# Reshaping a minibinder against a sea anemone TIR domain

An arginine on a target loop, flanked by a phenylalanine and a pair of aspartates, was the most distinctive residue of this binding site. The target was a TIR domain-containing protein from sea anemones (Actiniaria), possibly a single domain of it, and the binder was a helical design of 88 residues.

Target sequence: MTEFKVLFLYTKKDKHNSEELKDYLRMKLGSHVKLNNILDVLGNQSTLEDELFQSKCIVLVYSKTCEDYLQEGYSEFRDDFVTFDGSIIKAFVQEDTVTNRIVVVYFNSEQPKDWIAKRLGTSRLFHLEGDCFDKVDPRLDEFVQTVKSLTKKQLK

Starting binder: SEEEFESIEKQQIELKEKVEADPNLPLEVLEEYFDQAADLIERLIKYRKEAGSNTKEMRDLHQNLLYLAYLTDERIEKAKAEEARRNQ

The two are predicted to dock like this:
Amino acid sequence: MTEFKVLFLYTKKDKHNSEELKDYLRMKLGSHVKLNNILDVLGNQSTLEDELFQSKCIVLVYSKTCEDYLQEGYSEFRDDFVTFDGSIIKAFVQEDTVTNRIVVVYFNSEQPKDWIAKRLGTSRLFHLEGDCFDKVDPRLDEFVQTVKSLTKKQLK
Amino acid sequence: SEEEFESIEKQQIELKEKVEADPNLPLEVLEEYFDQAADLIERLIKYRKEAGSNTKEMRDLHQNLLYLAYLTDERIEKAKAEEARRNQ
């Protein structure tokens, strides 16, 4: 049975919100979908590249720190670092054949830069608030439906 | 240069051994080791850009450094939380 994978990528400051979103999404998805963060990948002796190829959906939690690493910079903010190789992610975002598997979530007021926003399109960008899990939020519902559509059988 | 990549590789191994050898490292030492891992990551990013390549060896070393930095940071977070609890 082929397992449908969703991979979450986030920086340290977004860890709490990202893990809450992952837990919420787990409650909304069937048991055939596995939700991984980068620690699941590296702890299981897999690689980021392999998991990107195997994942039906990549949830990129976007922030200024995330942008800096995607541009191959290192953030000087010690308390907000990434656990993924930004060059690999940037290459995947720029591949036409894989961009439709990428979903961007941002919890901050700063929206994603044009290079990623225009490539993915607004239907793949979700501005969520940290308290959205406690209330009815159409943006959260749209995010969930988008992930559901990506984790359905694609072989037709 | 190939010498820079091998230097980063050697230092990652040495740092990993230091972090793993003592589960009771003091917070100040853990913070120093995290800074060293972060410096190695920055050096590797620069090396990859200057080399104009992204070989499997480079990606594997990068991921090993990221994992080491993350595990060290988790120990730092635990130590800070424990210290805060004691000082209340």
């Amino acid at each position: 049975m082929t397992e449908f994978k969703v991979l979450f990528l986030y920086t340290k400051k977004d860890k709490h919100n990202s893990e809450e979103l992952k837990d919420y999404l787990r409650m909304k998805l069937g048991s055939h979908v596995k939700l991984n963060n980068i620690l699941d990948v590296l702890g299981n002796q897999s690689t980021l590249e392999d998991e990107l190829f195997q994942s039906k959906c990549i949830v990129l939690v976007y922030s200024k720190t995330c942008e800096d690493y995607l541009q191959e910079g290192y953030s000087e903010f010690r308390d907000d670092f990434v656990t993924f190789d930004g060059s690999i992610i940037k290459a995947f975002v720029q591949e036409d054949t894989v961009t439709n598997r990428i979903v961007v979530v941002y919890f901050n007021s700063e929206q994603p830069k044009d290079w990623i926003a225009k490539r993915l399109g607004t239907s793949r960008l979700f501005h969520l608030e940290g308290d959205c899990f406690d209330k009815v939020d159409p943006r959260l519902d749209e995010f969930v439906q988008t992930v559901k559509s990506l984790t359905k059988k694609q072989l037709k | 240069s190939e010498e820079e990549f091998e230097s980063i590789e050697k230092q990652q191994i040495e740092l990993k051994e230091k972090v793993e050898a003592d589960p009771n490292l003091p917070l100040e030492v853990l913070e120093e080791y995290f800074d060293q891992a972060a410096d190695l990551i920055e050096r590797l990013i620069k090396y990859r850009k200057e080399a104009g390549s992204n070989t499997k060896e480079m990606r594997d070393l990068h991921q090993n450094l990221l994992y080491l930095a993350y595990l060290t940071d988790e120990r730092i977070e635990k130590a800070k939380a424990e210290e805060a609890r004691r000082n209340q």

All structures and effects described here came from computation, and none was measured in an experiment.

At the start, the binder's second helix met that arginine, Arg78, through Asp35. Its third helix ran from the target's Glu49 and Asp85, past Leu42 and Leu39, to Lys12 and Lys15. Each trial altered the parent, the best design up to that point, and was compared with it.

## Trial 1: E74D/E77D

With E74D/E77D, predicted affinity rose. Both changes shortened an acidic side chain on the third helix. Binder residue 74 kept its salt bridge to the target's Lys15 and added contact with Leu39. Residue 77, which had only grazed the target's Lys12, now formed salt bridges with Lys12 and Lys15. The shorter side chains probably placed their charges better, though neither change was tested alone. This design became the parent.

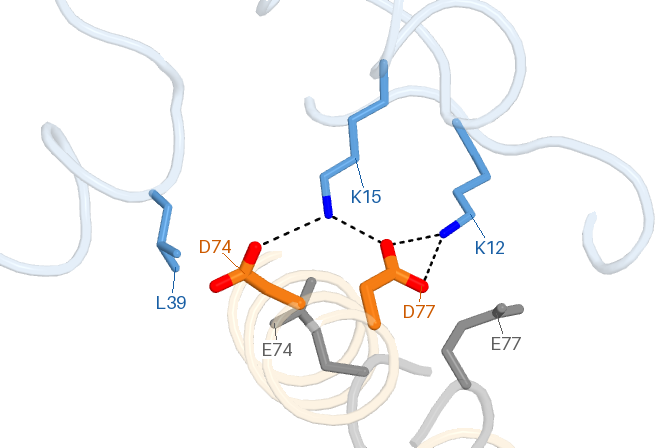
E74D/E77D near the target's Lys12, Lys15 and Leu39, with old side chains in gray, new ones in orange and target residues in blue. Throughout, dashed lines are the polar contacts of just the one model drawn; only those that persist from model to model count as bonds in the text.

## Trial 2: Q63E

Q63E left predicted affinity about level, and the parent stayed. On the third helix, Gln63 had touched the target's Leu48 and Asp85 and hydrogen-bonded to the Asp85 backbone. Glutamate instead lay against Leu42 and bonded to the Leu48 backbone, apparently an even trade.

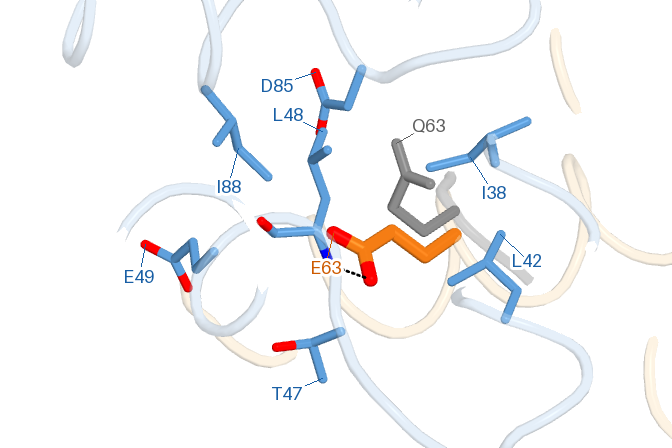
Q63E among the target's Leu42, Leu48 and Asp85.

## Trial 3: Q63R

Q63R was predicted to impair binding and was dropped. Arginine touched the target's Leu42 but gave up the glutamine's contacts and made no replacement hydrogen bond. Packing against the target's Phe77, Gly43 and Tyr10 was also lost elsewhere, suggesting that the long, positive side chain unsettled the fit.

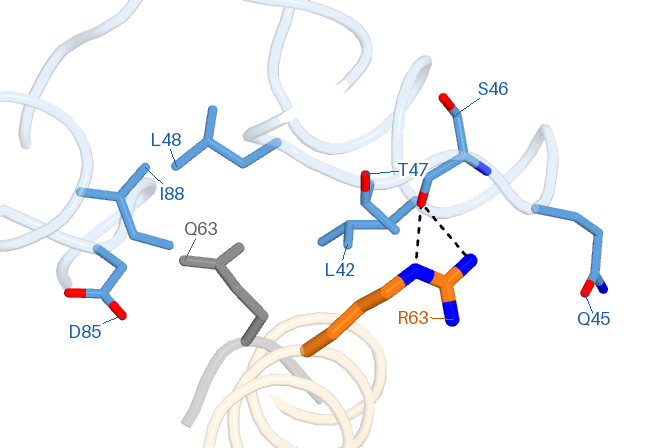
Q63R beside the target's Leu42, Leu48 and Asp85.

## Trial 4: D73E

The predicted effect of D73E was strongly negative. Asp73, on the third helix, had rested against the target's Phe81 and Lys12 while forming a salt bridge with the lysine. Glutamate kept the bridge but lost Phe81. Nearby, the binder's Asp77 lost its bridge to Lys12, and Asp74 lost contact with Leu39. A single extra methylene seemed enough to disturb this acidic cluster, so aspartate stayed.

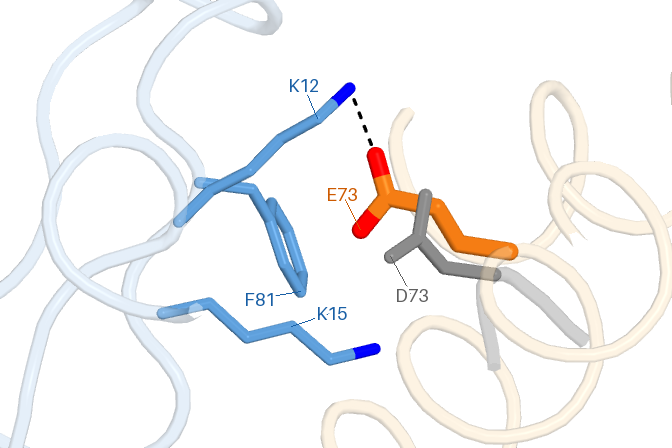
D73E with the target's Lys12, Lys15 and Phe81.

## Trial 5: A51S

A51S made little difference to predicted binding and was not kept. Neither alanine nor serine at this second-helix position had lasting contact with the target. A hydrogen bond appeared between the binder's His62 and the target's Tyr69, without evident benefit.

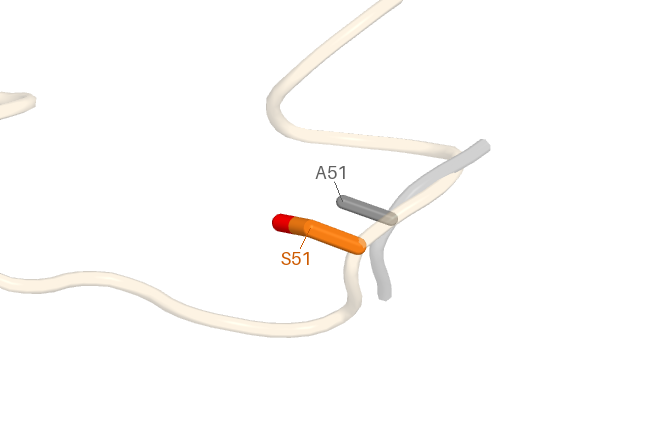
A51S, with no target residue near enough to be drawn.

## Trial 6: D35E

For D35E, the predicted effect was neutral. Asp35 had held the target's Arg78 through a salt bridge and a hydrogen bond from the binder's backbone. Glutamate retained only the bridge, which apparently sufficed beside this long, flexible arginine. The parent was unchanged.

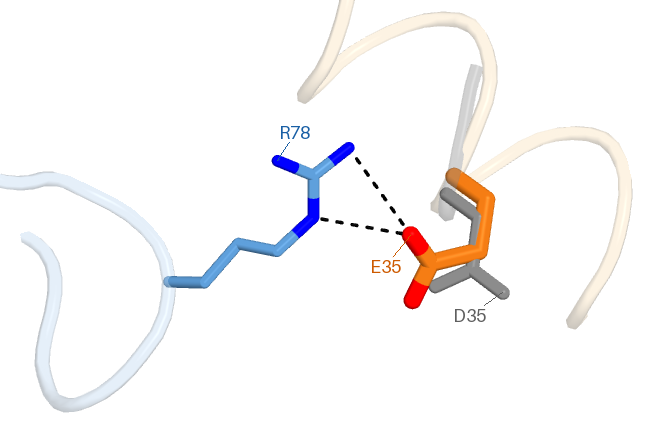
D35E next to the target's Arg78.

## Trial 7: D77V

Predicted affinity fell with D77V. Valine could not replace the aspartate's salt bridges to the target's Lys12 and Lys15, and it only brushed Lys12. The binder's Asp74 also lost contact with Leu39. This single change supported the value of a negative charge at position 77, and aspartate was retained.

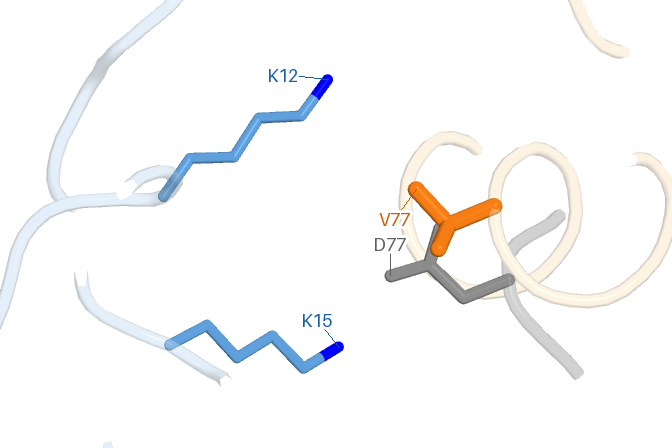
D77V facing the target's Lys12 and Lys15.

## Trial 8: E42K/D77H

E42K/D77H was predicted to impair binding severely and was discarded. On the second helix, reversing the charge at position 42 exchanged a salt bridge with the target's Arg78 for one with Glu76. His77 made no persistent contact, forfeiting the bridges to Lys12 and Lys15. That loss plausibly contributed, as it had with valine, but the two changes could not be judged separately.

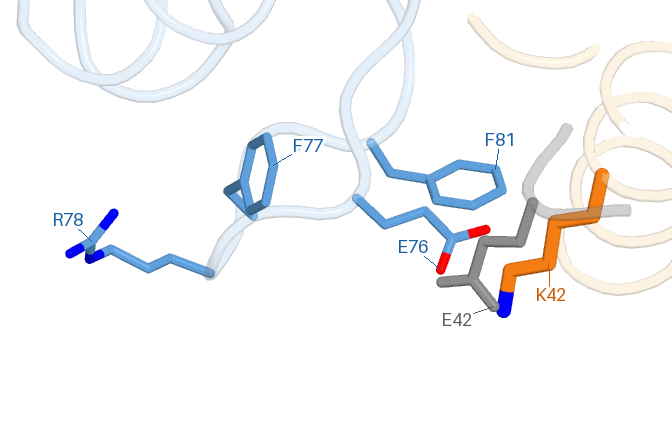
E42K near the target's Glu76, Phe77, Arg78 and Phe81.

## Trial 9: Y70L

The predicted effect of Y70L was positive. Tyr70, on the third helix, had touched the target's Tyr10, Lys15, Ile38, Leu39 and Thr83, with a hydrogen bond to Tyr10. Leucine gave up Tyr10 and Lys15, kept the rest and added Phe81. A compact, nonpolar side chain seemed better suited to this largely hydrophobic patch.

Farther along the helix, the binder's Gln63 shifted its hydrogen bonding from the target's Asp85 backbone to the Leu48 backbone and Glu49. The Y70L design became the parent.

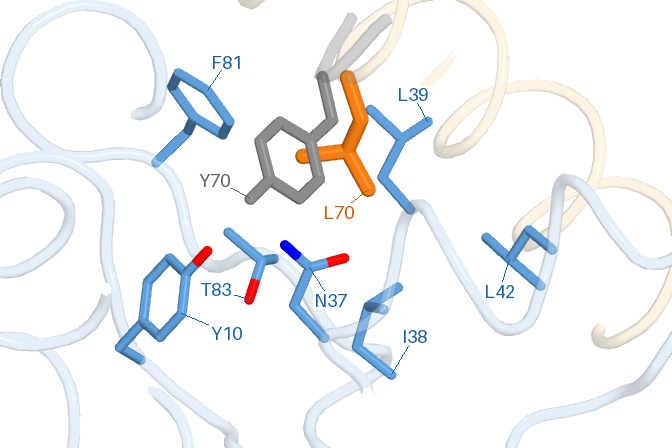
Y70L among the target's Tyr10, Ile38, Leu39, Phe81 and Thr83.

## Trial 10: A38E/D73Y

Predicted affinity fell sharply with A38E/D73Y, and the parent stayed. Ala38, on the second helix, had sat against the target's Phe77, whereas glutamate only skimmed Phe77 and Phe81. Tyr73 touched Lys12, Lys15 and Phe81 but lacked the aspartate's salt bridges to the lysines. The binder's Asp35 and Asp77 also lost their bridges to Arg78 and Lys12, respectively. Either a charge beside the aromatic rings or a bulky, neutral residue beside the lysines could have been responsible.

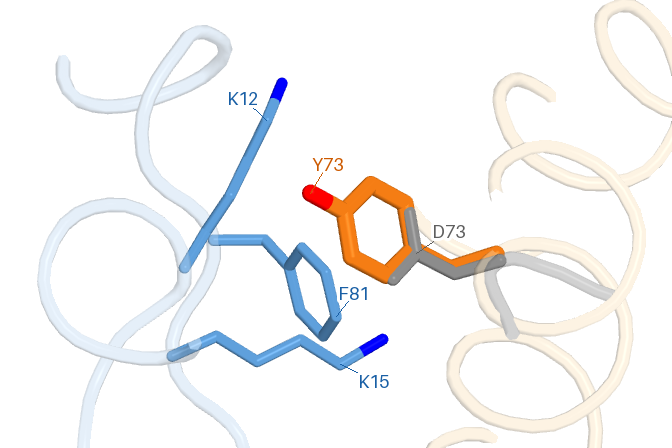
D73Y with the target's Lys12, Lys15 and Phe81.

## Trial 11: I45Y

I45Y had no appreciable predicted effect and was not carried forward. Isoleucine and tyrosine at this second-helix position both leaned on the target's Tyr74. The ring found no new partner, and the binder's Glu42 lost contact with Phe77.

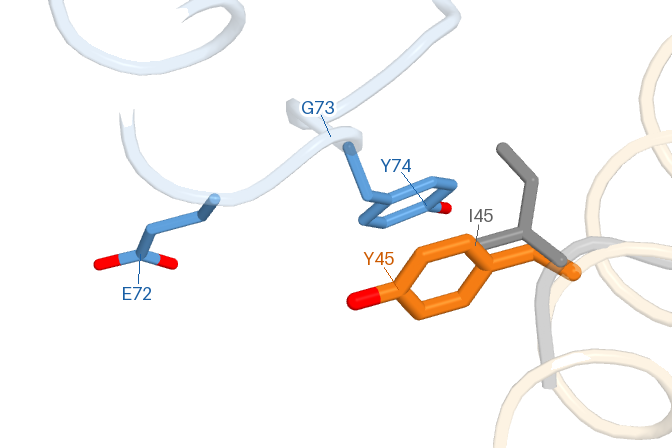
I45Y beside the target's Glu72, Gly73 and Tyr74.

## Trial 12: Q63E

Made on the parent carrying Leu70, Q63E was predicted to improve binding. Glutamate kept the glutamine's contact with the target's Leu42 and its hydrogen bond to the Leu48 backbone. It lost the bond to Glu49 but nestled against Thr47 and Leu48. Elsewhere, the binder's Arg48 regained a hydrogen bond to the target's Ser87, while His62 lost one to Asp85.

The same change had been neutral with Tyr70, so its value appeared to depend on how the helix was seated. This design became the parent.

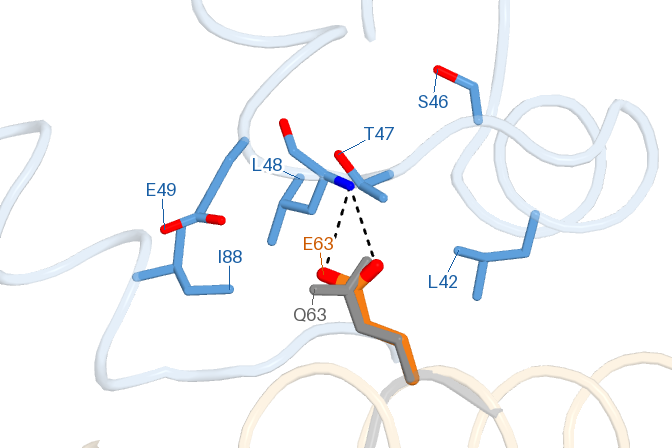
Q63E among the target's Leu42, Thr47, Leu48 and Glu49.

## Trial 13: E63R

E63R had a negative predicted effect and was rejected. Arginine still touched the target's Leu42 and Thr47 but lost Leu48, including the backbone hydrogen bond. The binder's Arg48 and Asn54 also lost their bonds to the target's Ser87. Glutamine and glutamate can both accept a hydrogen bond from a backbone NH, whereas arginine's side chain cannot, which may explain its showing in both parents.

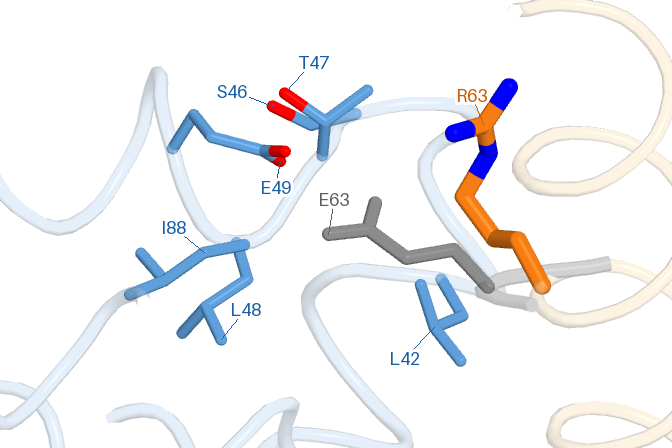
E63R near the target's Leu42, Thr47, Leu48 and Glu49.

## Trial 14: L70D

With L70D, predicted affinity dropped steeply. Aspartate still reached the target's Leu39 and Thr83 but lost Ile38 and Phe81. Placing a charge against a nonpolar surface was probably costly, even close to the acidic cluster. Leucine stayed.

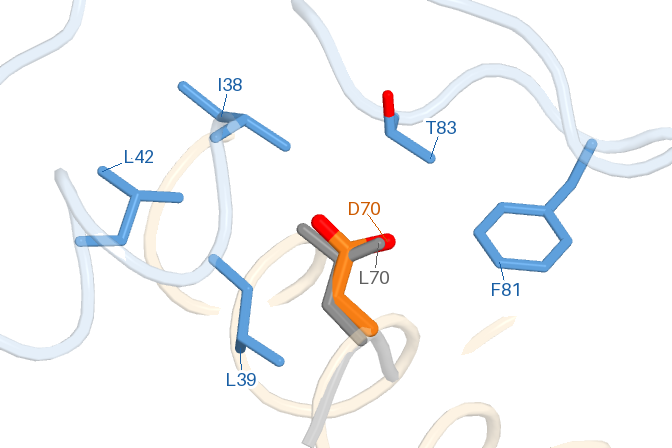
L70D among the target's Ile38, Leu39, Phe81 and Thr83.

## Trial 15: N54A/L70W

N54A/L70W was predicted to impair binding and was set aside. Alanine removed the hydrogen bond from Asn54, in a binder loop, to the target's Ser87. Tryptophan kept leucine's partners, spread toward Tyr10, Lys12 and Lys15, and bonded to the Val82 backbone. Meanwhile, the binder's Asp73 lost its bridge to Lys15. Crowding by the ring or the missing loop bond could each have outweighed the broader contact.

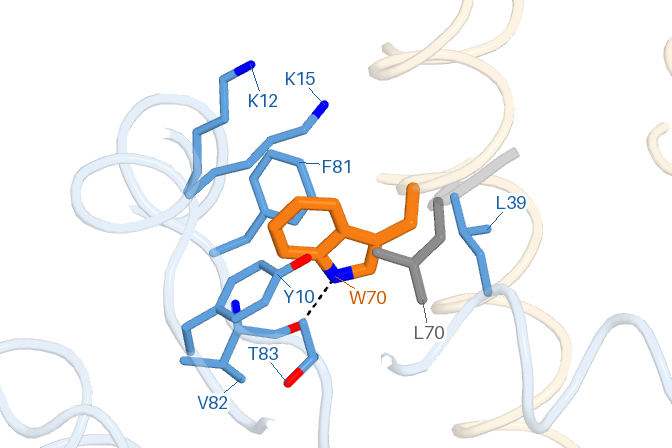
L70W with the target's Tyr10, Lys12, Lys15, Leu39, Phe81, Val82 and Thr83.

## Trial 16: D39Q

Predicted affinity held steady with D39Q, and the parent was retained. Asp39, on the second helix, had formed a salt bridge with the target's Arg78, while glutamine made no stable contact. The bridge seemed dispensable, perhaps because the binder's Asp35 also paired with that arginine.

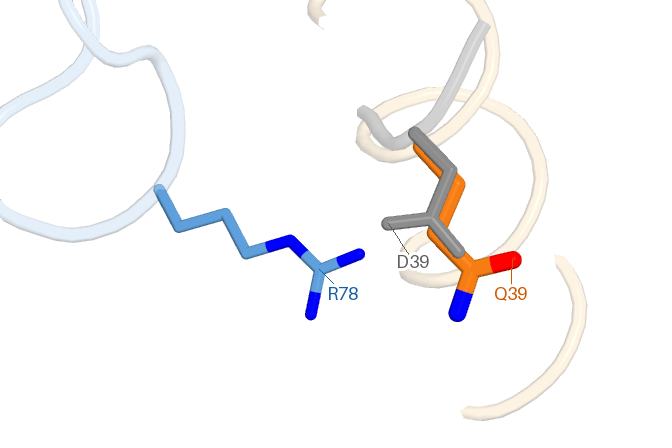
D39Q next to the target's Arg78.

## What the target wanted from a binder

The best design came from trial 12 and carried Q63E/Y70L/E74D/E77D. Its modelled interface was confident, and its predicted binding was far better than that of the starting design.

Final binder: SEEEFESIEKQQIELKEKVEADPNLPLEVLEEYFDQAADLIERLIKYRKEAGSNTKEMRDLHENLLYLALLTDDRIDKAKAEEARRNQ

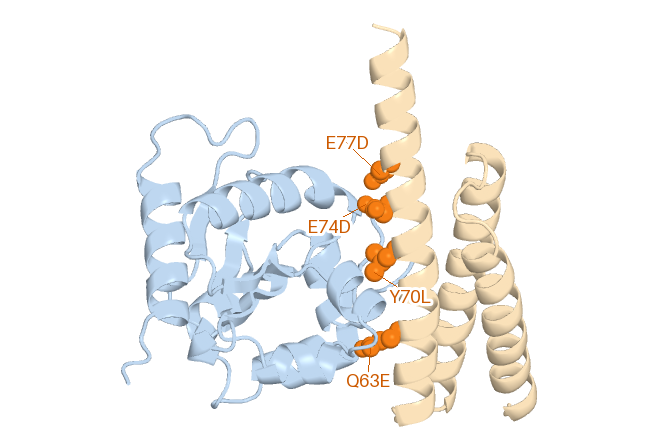
The final complex, with the target in pale blue, the binder in pale orange and side chains that differ from the start as orange spheres.

The predictions favored short acidic side chains at binder positions 73, 74 and 77, facing the target's Lys12 and Lys15. At position 70 they favored leucine, a medium-sized hydrophobic residue, against Ile38, Leu39, Phe81 and Thr83. With that leucine in place, glutamate was preferred at position 63, where it bonded to the target's Leu48 backbone.

The second helix supported this core by covering the target's Phe77 and offering acidic partners to Arg78. The binder's Arg48 and Arg59 paired with the target's Asp85 and Glu49, though neither was varied. Binder positions 35, 39, 45 and 51 tolerated the changes tried without gain.

The predictions argued against lengthening Asp73, removing the charge at 77, placing aspartate at 70 or using arginine at 63. Overall, they favored side chains closely matched to their surroundings in length and charge over those that simply reached more of the target.